Side-chain swaps in a minibinder against a WbuC family cupin

An arginine next to a proline, on a loop between a helix and a strand, marks this site on the target, a WbuC family cupin fold metalloprotein from Chromatiaceae. Facing it is an 86-residue minibinder.

Target sequence: MLAKTSALARQSPRGRIIQRLHKQDDAPLHRMVNVMQPGSYARPHRHSNPPKAEAFIVLSGAVRFVAFDDRGDILQCLDMRPGSATFGVDIEPGVWHTLIVLEPDTSLFEVKDGPYSPGSDKDFADWSPAEGTPESARFLDELIKQTDGMPSGPAR

Starting binder sequence: MLSEEEYERLKEIAERVVEKKNNGEEVESDEYPILIDNDEDDSAVLEKELEDGRELLVLITNNLAGEYSVVVLEDLEKIEEFTIPK

Predicted starting complex, target first:
């Protein structure tokens, strides 16, 4: 139910909510619907301990995928919309990345390797501010400005 | 609009959910549906039917500032909001 979950994401202090489809954190395959609103800040992160592949497919709205090197320099950005040539992204293990929400009521289908372990699922990038701080809003704003001026991926 | 009795009941329910989240336990109940219990974003969503038949959604989310934010929705609109310390 995307309308219900989009409304919940609007009321979340993090601007997003995950509806998981796997039954348990130790499932070998995780599938989830991640519903996000503009202004939601997912701290740049990677999955490397253990390495996890993941993919996002945009179900509604629009999102910008951003990949970084270890120093925080932008390697790639990709605007993604449902039904376009760029409707999703496949992310190799260990890639630093984040997502920028471009439209209200955005939703993504997300797949990644399990299991989920709270202490090890994500490495957060030291060069990025913690979520829930005033610095995060400024960082996100700067990232949007920087990526607005960059070529998108293979197609728009 | 929640009566004082309805508000106190919801607060008690939310406190039990927060206790389970703090302890790393599954949020389960025989009394009301749990729609979301997710460790990854440290959140839970439950449904509560009032005696007069109104249905509420209760969103409980770690606000990353030492508290769980509790938002109560009726017809997808916020009608109440409070916090519970972690």
């Amino acid at each position: 139910m995307l309308a219900k979950t989009s409304a919940l994401a609007r009321q979340s202090p993090r601007g997003r909510i995950i509806q998981r489809l796997h039954k348990q954190d130790d499932a070998p395959l995780h599938r989830m619907v991640n519903v996000m609103q503009p202004g939601s800040y997912a701290r740049p992160h990677r999955h490397s301990n253990p390495p996890k592949a993941e993919a996002f497919i945009v179900l509604s709205g629009a999102v910008r995928f951003v990949a970084f090197d270890d120093r925080g320099d932008i390697l790639q950005c990709l605007d993604m919309r449902p039904g376009s040539a760029t409707f999703g992204v496949d992310i190799e293990p260990g890639v630093w990345h984040t997502l920028i929400v471009l439209e209200p009521d955005t939703s993504l289908f997300e797949v990644k390797d399990g299991p989920y372990s709270p202490g090890s699922d994500k490495d957060f990038a030291d060069w990025s501010p913690a979520e829930g701080t005033p610095e995060s809003a400024r960082f996100l704003d700067e990232l949007i400005k920087q990526t607005d001026g960059m070529p998108s991926g293979p197609a728009r | 609009m929640l009566s004082e009795e309805e508000y106190e009941r919801l607060k008690e329910i939310a406190e039990r959910v927060v206790e389970k989240k703090n302890n790393g336990e599954e949020v389960e109940s025989d009394e009301y549906p749990i729609l979301i219990d997710n460790d990854e974003d440290d959140s839970a969503v439950l449904e509560k039917e009032l005696e007069d038949g109104r249905e509420l959604l209760v969103l409980i989310t770690n606000n990353l500032a030492g508290e769980y934010s509790v938002v109560v929705l009726e017809d997808l609109e916020k009608i109440e909001e409070f916090t519970i310390p972690k």

All structures and outcomes here are inferred from computational prediction, and none is measured. Each swap is made in the binder, on the best design so far, and is carried forward only if it improves on that design.

The first design has glycine in place of Asn62, a strand residue that grazes the target's Pro13 and Arg14. Which is predicted to bind more tightly, this design or the starting one?

Result: The starting one. Gly62 makes no steady target contact, and the binder's Leu64 loses its packing against target Arg14. Glycine's flexibility may loosen this end of the strand.

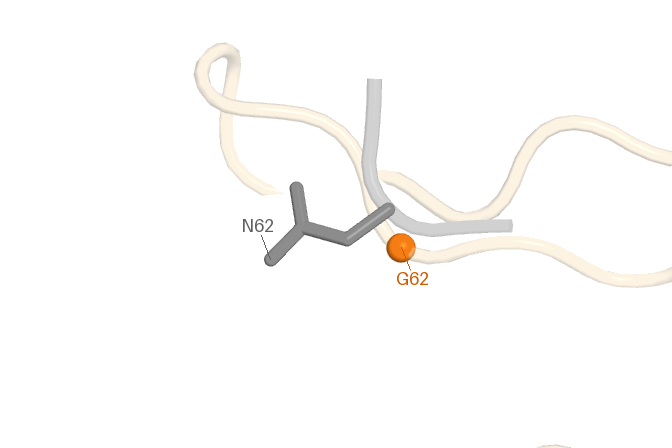
Glycine in place of Asn62, with no target residue near enough to draw; close-ups show old side chains in gray, new ones in orange and target residues in blue. Only one of the repeated predictions is pictured each time, with dashes for its possible hydrogen bonds; the text goes by what most predictions agree on, which may be fewer bonds.

The binder's Ser43, on a strand, lightly touches target Ile17. Does threonine in its place favor or disfavor binding?

Result: It favors predicted binding and is carried forward. Thr43 has no lasting target contact, and the binder's Asn38 stops packing against target Ile18, so the contacts do not explain the gain. Threonine's preference for strands may contribute.

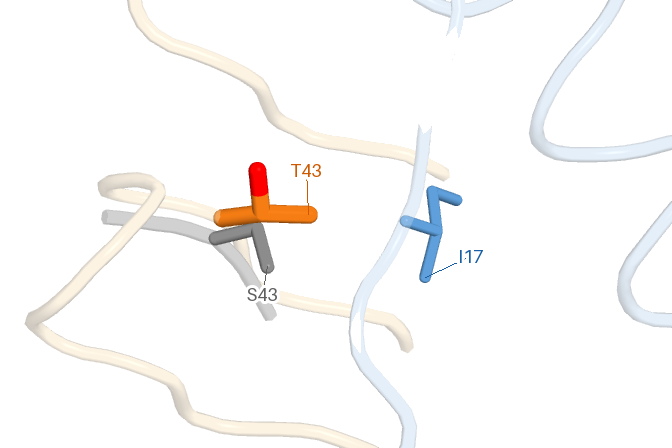
Threonine in place of Ser43, beside target Ile17.

The binder's loop residue Asp41 hydrogen-bonds through its backbone to target Arg14, and both rests against target Ile18 and bonds to its backbone. Would leucine in place of Asp41 beat the best design so far?

Result: Probably not; it is predicted to fall far short. No reliable bound arrangement emerges. Leucine's side chain cannot form hydrogen bonds, which this spot seems to need.

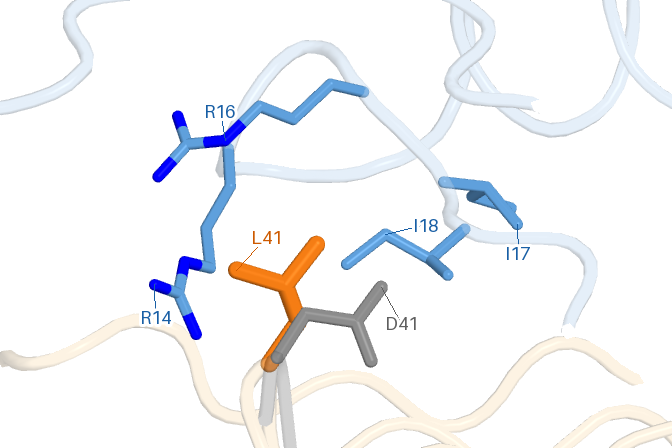
Leucine in place of Asp41, overlaid on the earlier pose, with target Arg14, Arg16, Ile17 and Ile18.

Lys21, in a binder helix, makes no steady contact with the target. Would methionine in its place give a stronger or weaker binder?

Result: Weaker, by prediction. Met21 also stays off the target. The binder's Leu64 loses contact with target Arg14, but nothing clearly links that change to the swap.

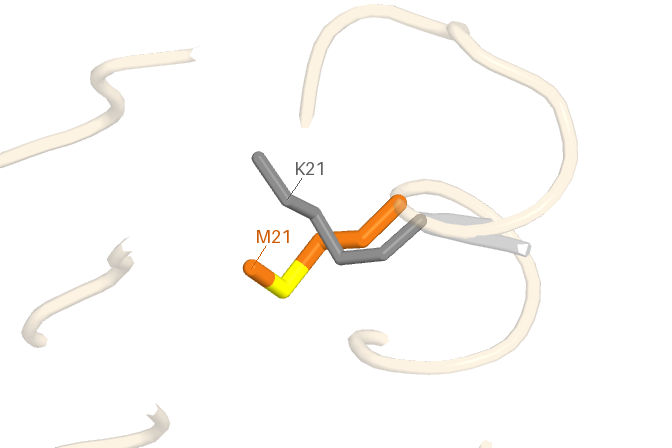
Methionine in place of Lys21, with no target residue near enough to draw.

Asp75 lies in a binder loop and has no regular partner on the target. Which way does asparagine in its place shift affinity?

Result: Neither way; predicted affinity is about the same. Asn75 finds no partner either. Elsewhere, the binder's Glu47, Leu57 and Leu73 gain contacts with the target's helix, while its Leu64 leaves target Arg14. Contacts can evidently shift without changing the outcome.

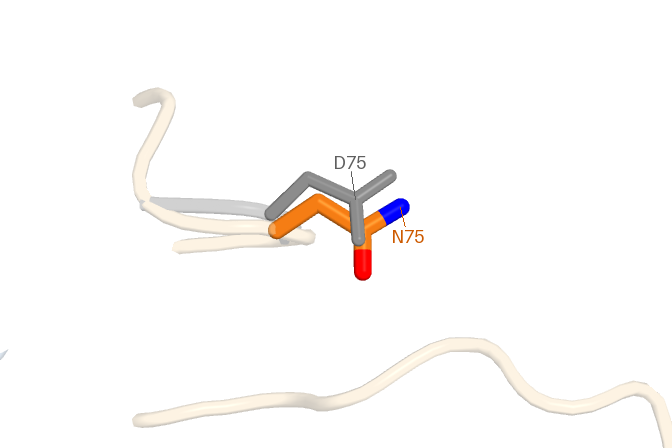
Asparagine in place of Asp75, with no target residue in drawing range.

The binder's strand residue Leu57 lies against target Lys4. Which binds more tightly, a design with aspartate in place of Leu57 or the best design so far?

Result: Neither; they look equivalent as modelled. Asp57 forms a salt bridge with target Lys4, as does the binder's Glu47. Lysine offers both a hydrocarbon stem and a charged tip, so charge pairing plausibly makes up for the lost packing.

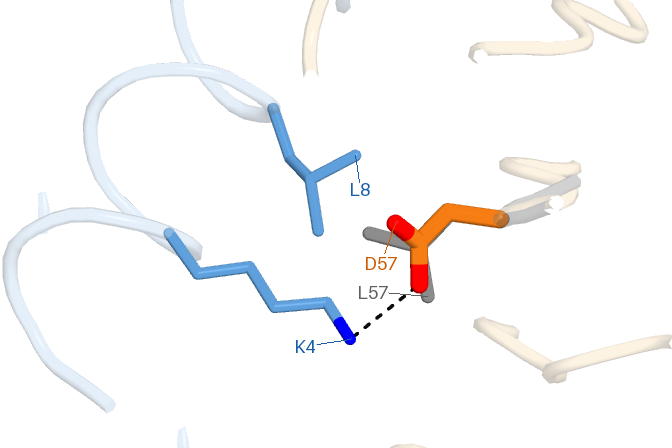
Aspartate in place of Leu57, with target Lys4 and Leu8.

The next design has tyrosine in place of Asp41, the loop residue that hydrogen-bonds with target Arg14 and Ile18. Does this favor or disfavor binding?

Result: It strongly disfavors predicted binding, and the binder cannot be placed on the target with confidence. Tyrosine can hydrogen-bond but, like leucine, is larger than aspartate and uncharged. Together these swaps suggest that small size, negative charge or both matter here.

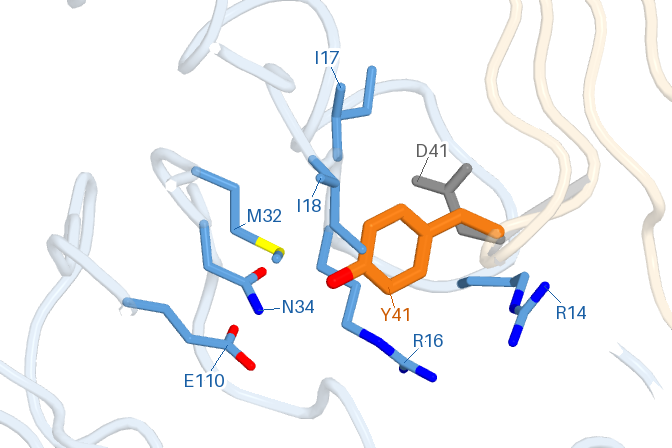
Tyrosine in place of Asp41, overlaid on the earlier pose, with target residues including Arg14, Arg16, Ile18 and Met32.

Thr61, on a binder strand, rests against the target's Pro13 and Arg14. If built, would a design with phenylalanine in its place outdo the best design so far?

Result: Probably not; computed binding is much weaker. Phe61 keeps only the Pro13 contact. Despite new contacts along the target's helix, the binder's Glu40 loses its packing with target Ile18 and its salt bridge to Lys112, and binder Asp41 loses its backbone bond to Arg14. The bulky ring may push the binder's acidic loop out of position.

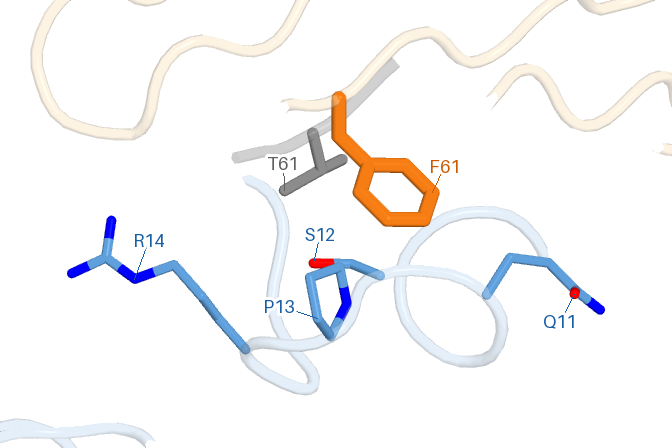
Phenylalanine in place of Thr61, with target Gln11, Ser12, Pro13 and Arg14.

The binder's strand residue Asn38 hydrogen-bonds to the backbone of target Ile18. With aspartate in place of Asn38, would you expect a stronger or weaker binder?

Result: Stronger, by prediction, and the swap joins Thr43 in the best design so far. Asp38 packs against Ile18 without that hydrogen bond. The binder's Asp41 leaves Ile18 and forms salt bridges with target Arg14 and Arg16. The gain probably comes from this neighbor's new charge pairing.

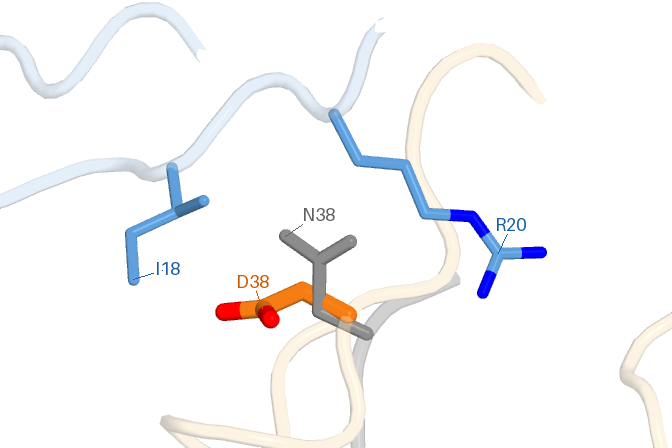
Aspartate in place of Asn38, with target Ile18 and Arg20.

The binder's Asp38 now leans on target Ile18. In which direction does serine in its place move affinity?

Result: Downward; predicted affinity drops. Ser38 only brushes Ile18, and the binder's Asp41 returns to Ile18, giving up both arginine salt bridges. Of the three residues tried at position 38, only aspartate supports those bridges, which may explain its advantage.

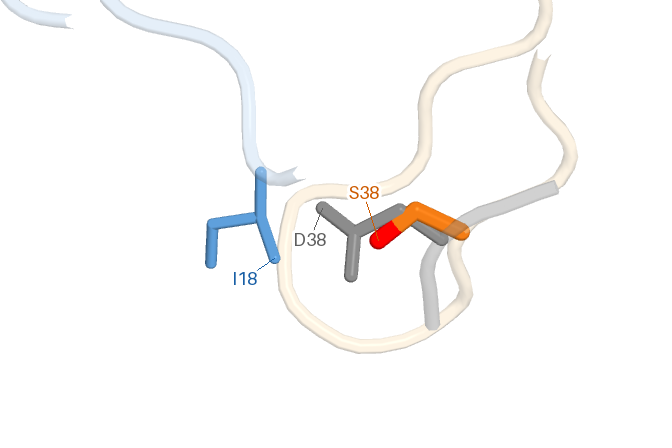
Serine in place of Asp38, beside target Ile18.

Leu64, in a binder loop, nestles against the target's Arg14, Glu131 and Gly132. Which holds the target more tightly, a design with histidine in place of Leu64 or the best design so far?

Result: The best design so far, by a wide predicted margin. His64 hydrogen-bonds to Arg14 and still touches Glu131, but not Gly132. The binder's Leu57 and Lys78 lose packing with target Leu8 and Gln11, respectively. A flat, polar ring may fit too poorly for the added bond to compensate.

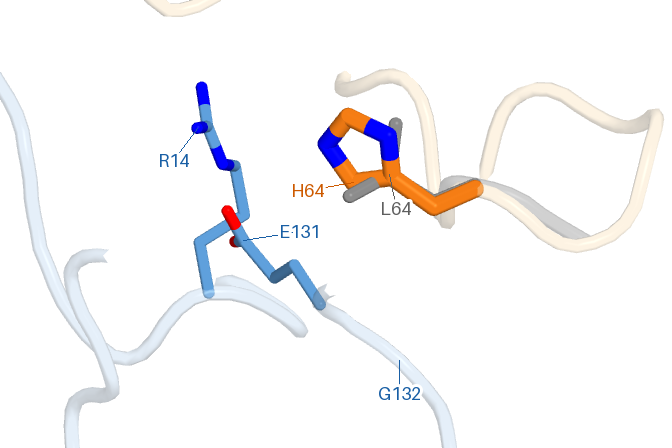
Histidine in place of Leu64, with target Arg14, Glu131 and Gly132.

Does aspartate in place of Leu64, the same leucine that meets target Arg14, Glu131 and Gly132, help or hinder binding?

Result: It hinders predicted binding. Asp64 forms a salt bridge with Arg14 but sits near the negative Glu131, and the binder's Asp41 loses its own bridge to Arg14. Both polar replacements do worse, suggesting that nonpolar packing suits this spot between opposite charges.

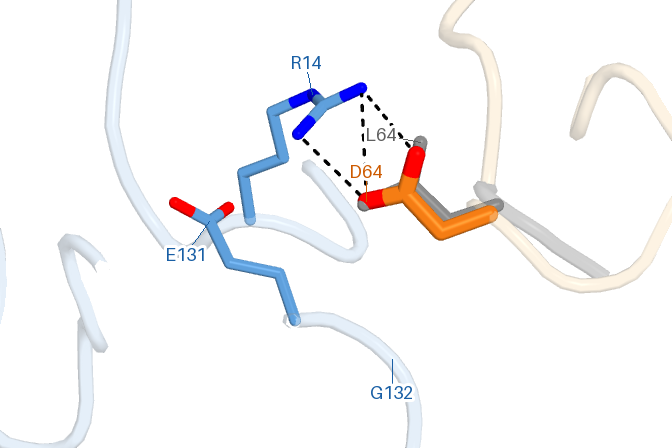
Aspartate in place of Leu64, with target Arg14, Glu131 and Gly132.

Glu26 occupies a binder loop without consistently touching the target. Would aspartate in its place beat the best design so far?

Result: Probably not; the two are predicted to be even. Asp26 also makes no steady contact, and the interface is unchanged, as seems reasonable for a swap that keeps the charge.

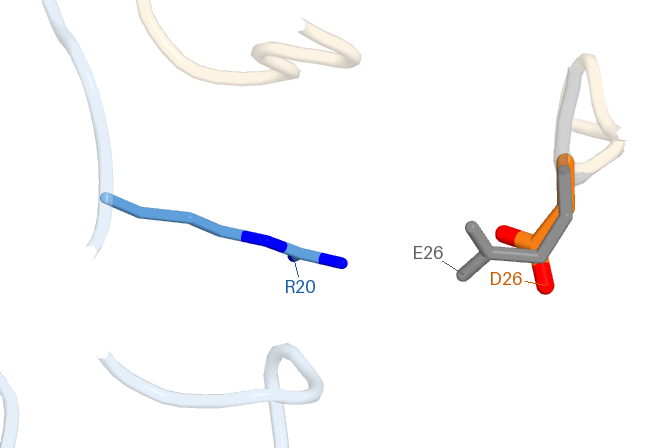
Aspartate in place of Glu26, with target Arg20.

The binder's strand residue Ile36 now just grazes target Ile17 and Ile18. Would glutamine in its place make the binder stronger or weaker?

Result: Much weaker, as computed. Gln36 hydrogen-bonds to the backbone of Ile18. The binder's Asp41 also turns to Ile18, losing its packing with target Arg14 and its salt bridge to Arg16. The new bond may come at the cost of the acidic loop's better arrangement.

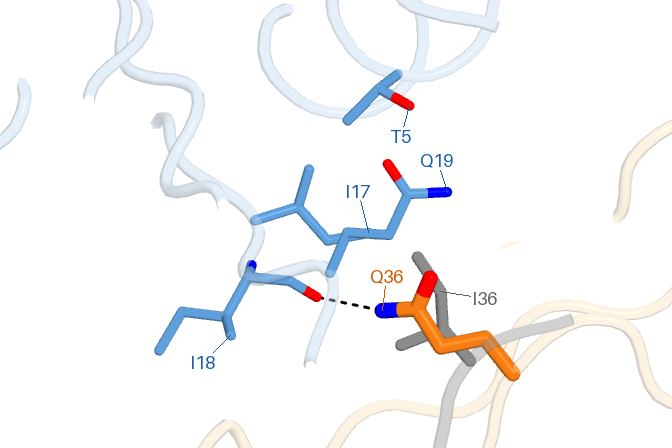
Glutamine in place of Ile36, with target Thr5, Ile17, Ile18 and Gln19.

Lys78, on a binder strand, lies against target Gln11. Which way does affinity go with tyrosine in place of Lys78?

Result: Neither way; it is expected to hold level. Tyr78 also packs against Gln11, and a few contacts shift elsewhere. The ring and the lysine stem seem to offer similarly useful surfaces.

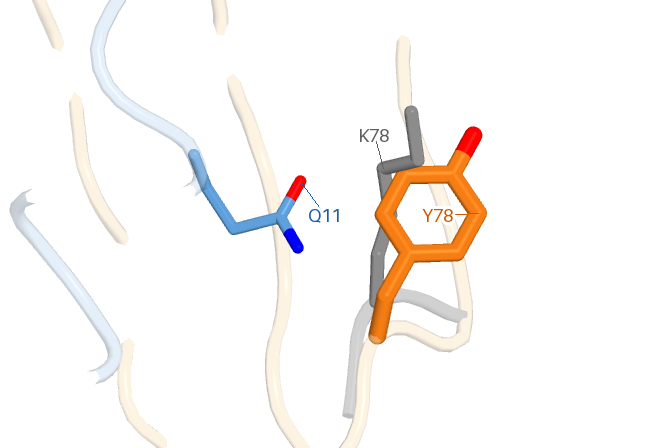
Tyrosine in place of Lys78, beside target Gln11.

The binder's strand residue Ser69 touches target Pro13. Between a design with valine in its place and the best design so far, which binds more tightly?

Result: Neither; predicted binding is comparable. Val69 keeps the Pro13 contact. Gains elsewhere, including a hydrogen bond from binder Thr61 to target Arg14, may offset packing lost at target Ile18 and Leu8.

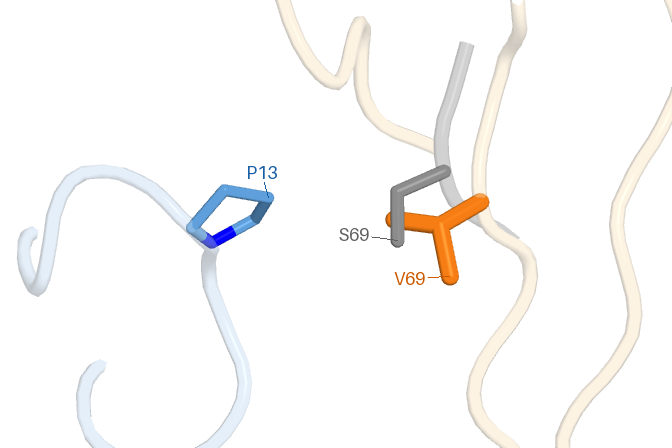
Valine in place of Ser69, beside target Pro13.

Met1 begins the binder chain and has no steady hold on the target. Does glycine in its place favor or disfavor binding?

Result: It does neither in the prediction. Gly1 likewise stays free of the target, and a new contact between binder Ile36 and target Gln19 brings no evident benefit.

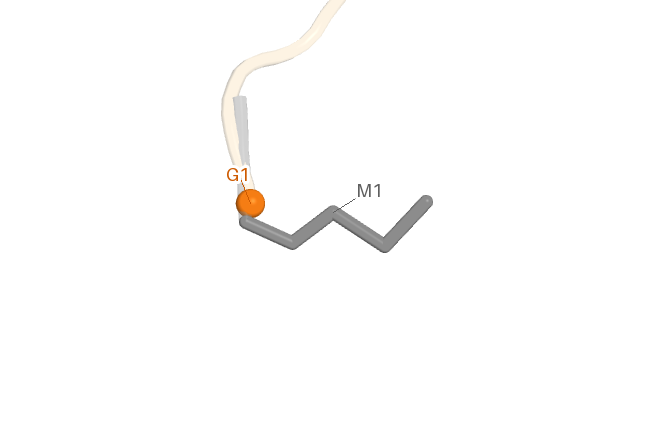
Glycine in place of Met1, with no target residue close enough to show.

The binder's strand residue Leu59 packs against the target's Leu8, Gln11 and Ser12. Would valine in place of Leu59 improve on the best design so far?

Result: Probably not; predicted binding falls sharply. Val59 reaches only Leu8, and the binder's Val45 and Lys78 lose contact with target Leu8 and Gln11, respectively. Valine is also nonpolar but seems too short to fill this space.

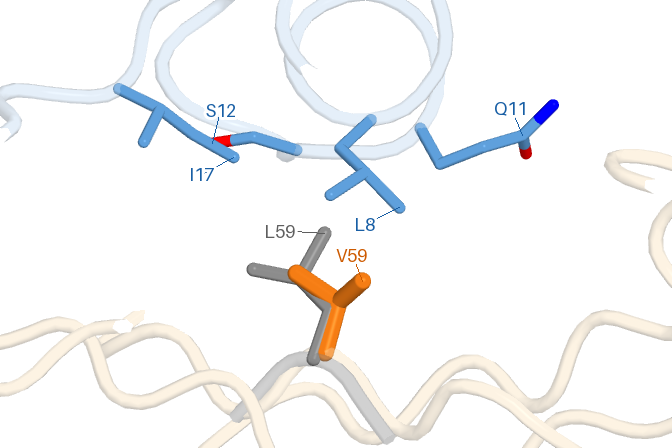
Valine in place of Leu59, with target Leu8, Gln11, Ser12 and Ile17.

The best design overall carries threonine in place of Ser43 and aspartate in place of Asn38. It is predicted to bind far better than the starting design, with a confidently modelled interface.

Final binder sequence: MLSEEEYERLKEIAERVVEKKNNGEEVESDEYPILIDDDEDDTAVLEKELEDGRELLVLITNNLAGEYSVVVLEDLEKIEEFTIPK

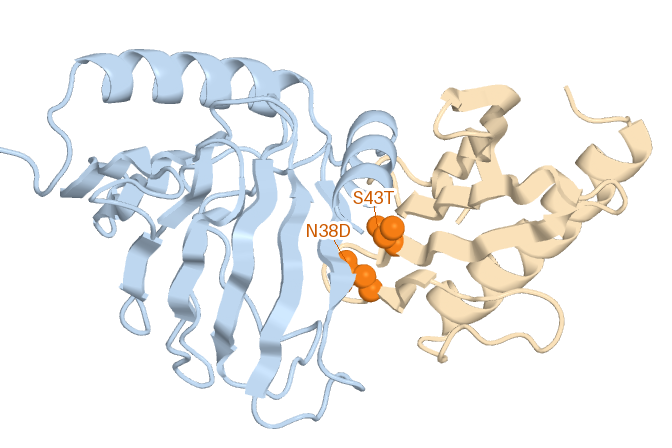
The whole final complex, with the target in pale blue, the binder in pale orange and the changed side chains, Asp38 and Thr43, as orange spheres.

Against this target, the predictions favor an acidic stretch on the binder. Its Asp41 pairs with target Arg14 and Arg16, apparently helped by aspartate at position 38. The binder's Glu40, never swapped, pairs with target Lys112 and Lys122. Threonine is favored over serine at binder position 43, though it makes no steady contact.

They also favor closely fitted packing: leucine at binder position 59 against target Leu8, Gln11 and Ser12, compact threonine at 61 against Pro13 and Arg14, leucine at 64 between Arg14 and Glu131, and isoleucine over glutamine at 36. Binder positions 1, 26, 57, 69, 75 and 78 each tolerate the one swap tried.

The swaps predicted to be worth avoiding are large uncharged residues at 41, a bulky ring at 61, a shorter side chain at 59 and polar residues at 36 or 64, along with serine at 38, glycine at 62 and methionine at 21. A new hydrogen bond or salt bridge does not by itself raise predicted affinity, so each swap is best judged together with what happens to its neighbors.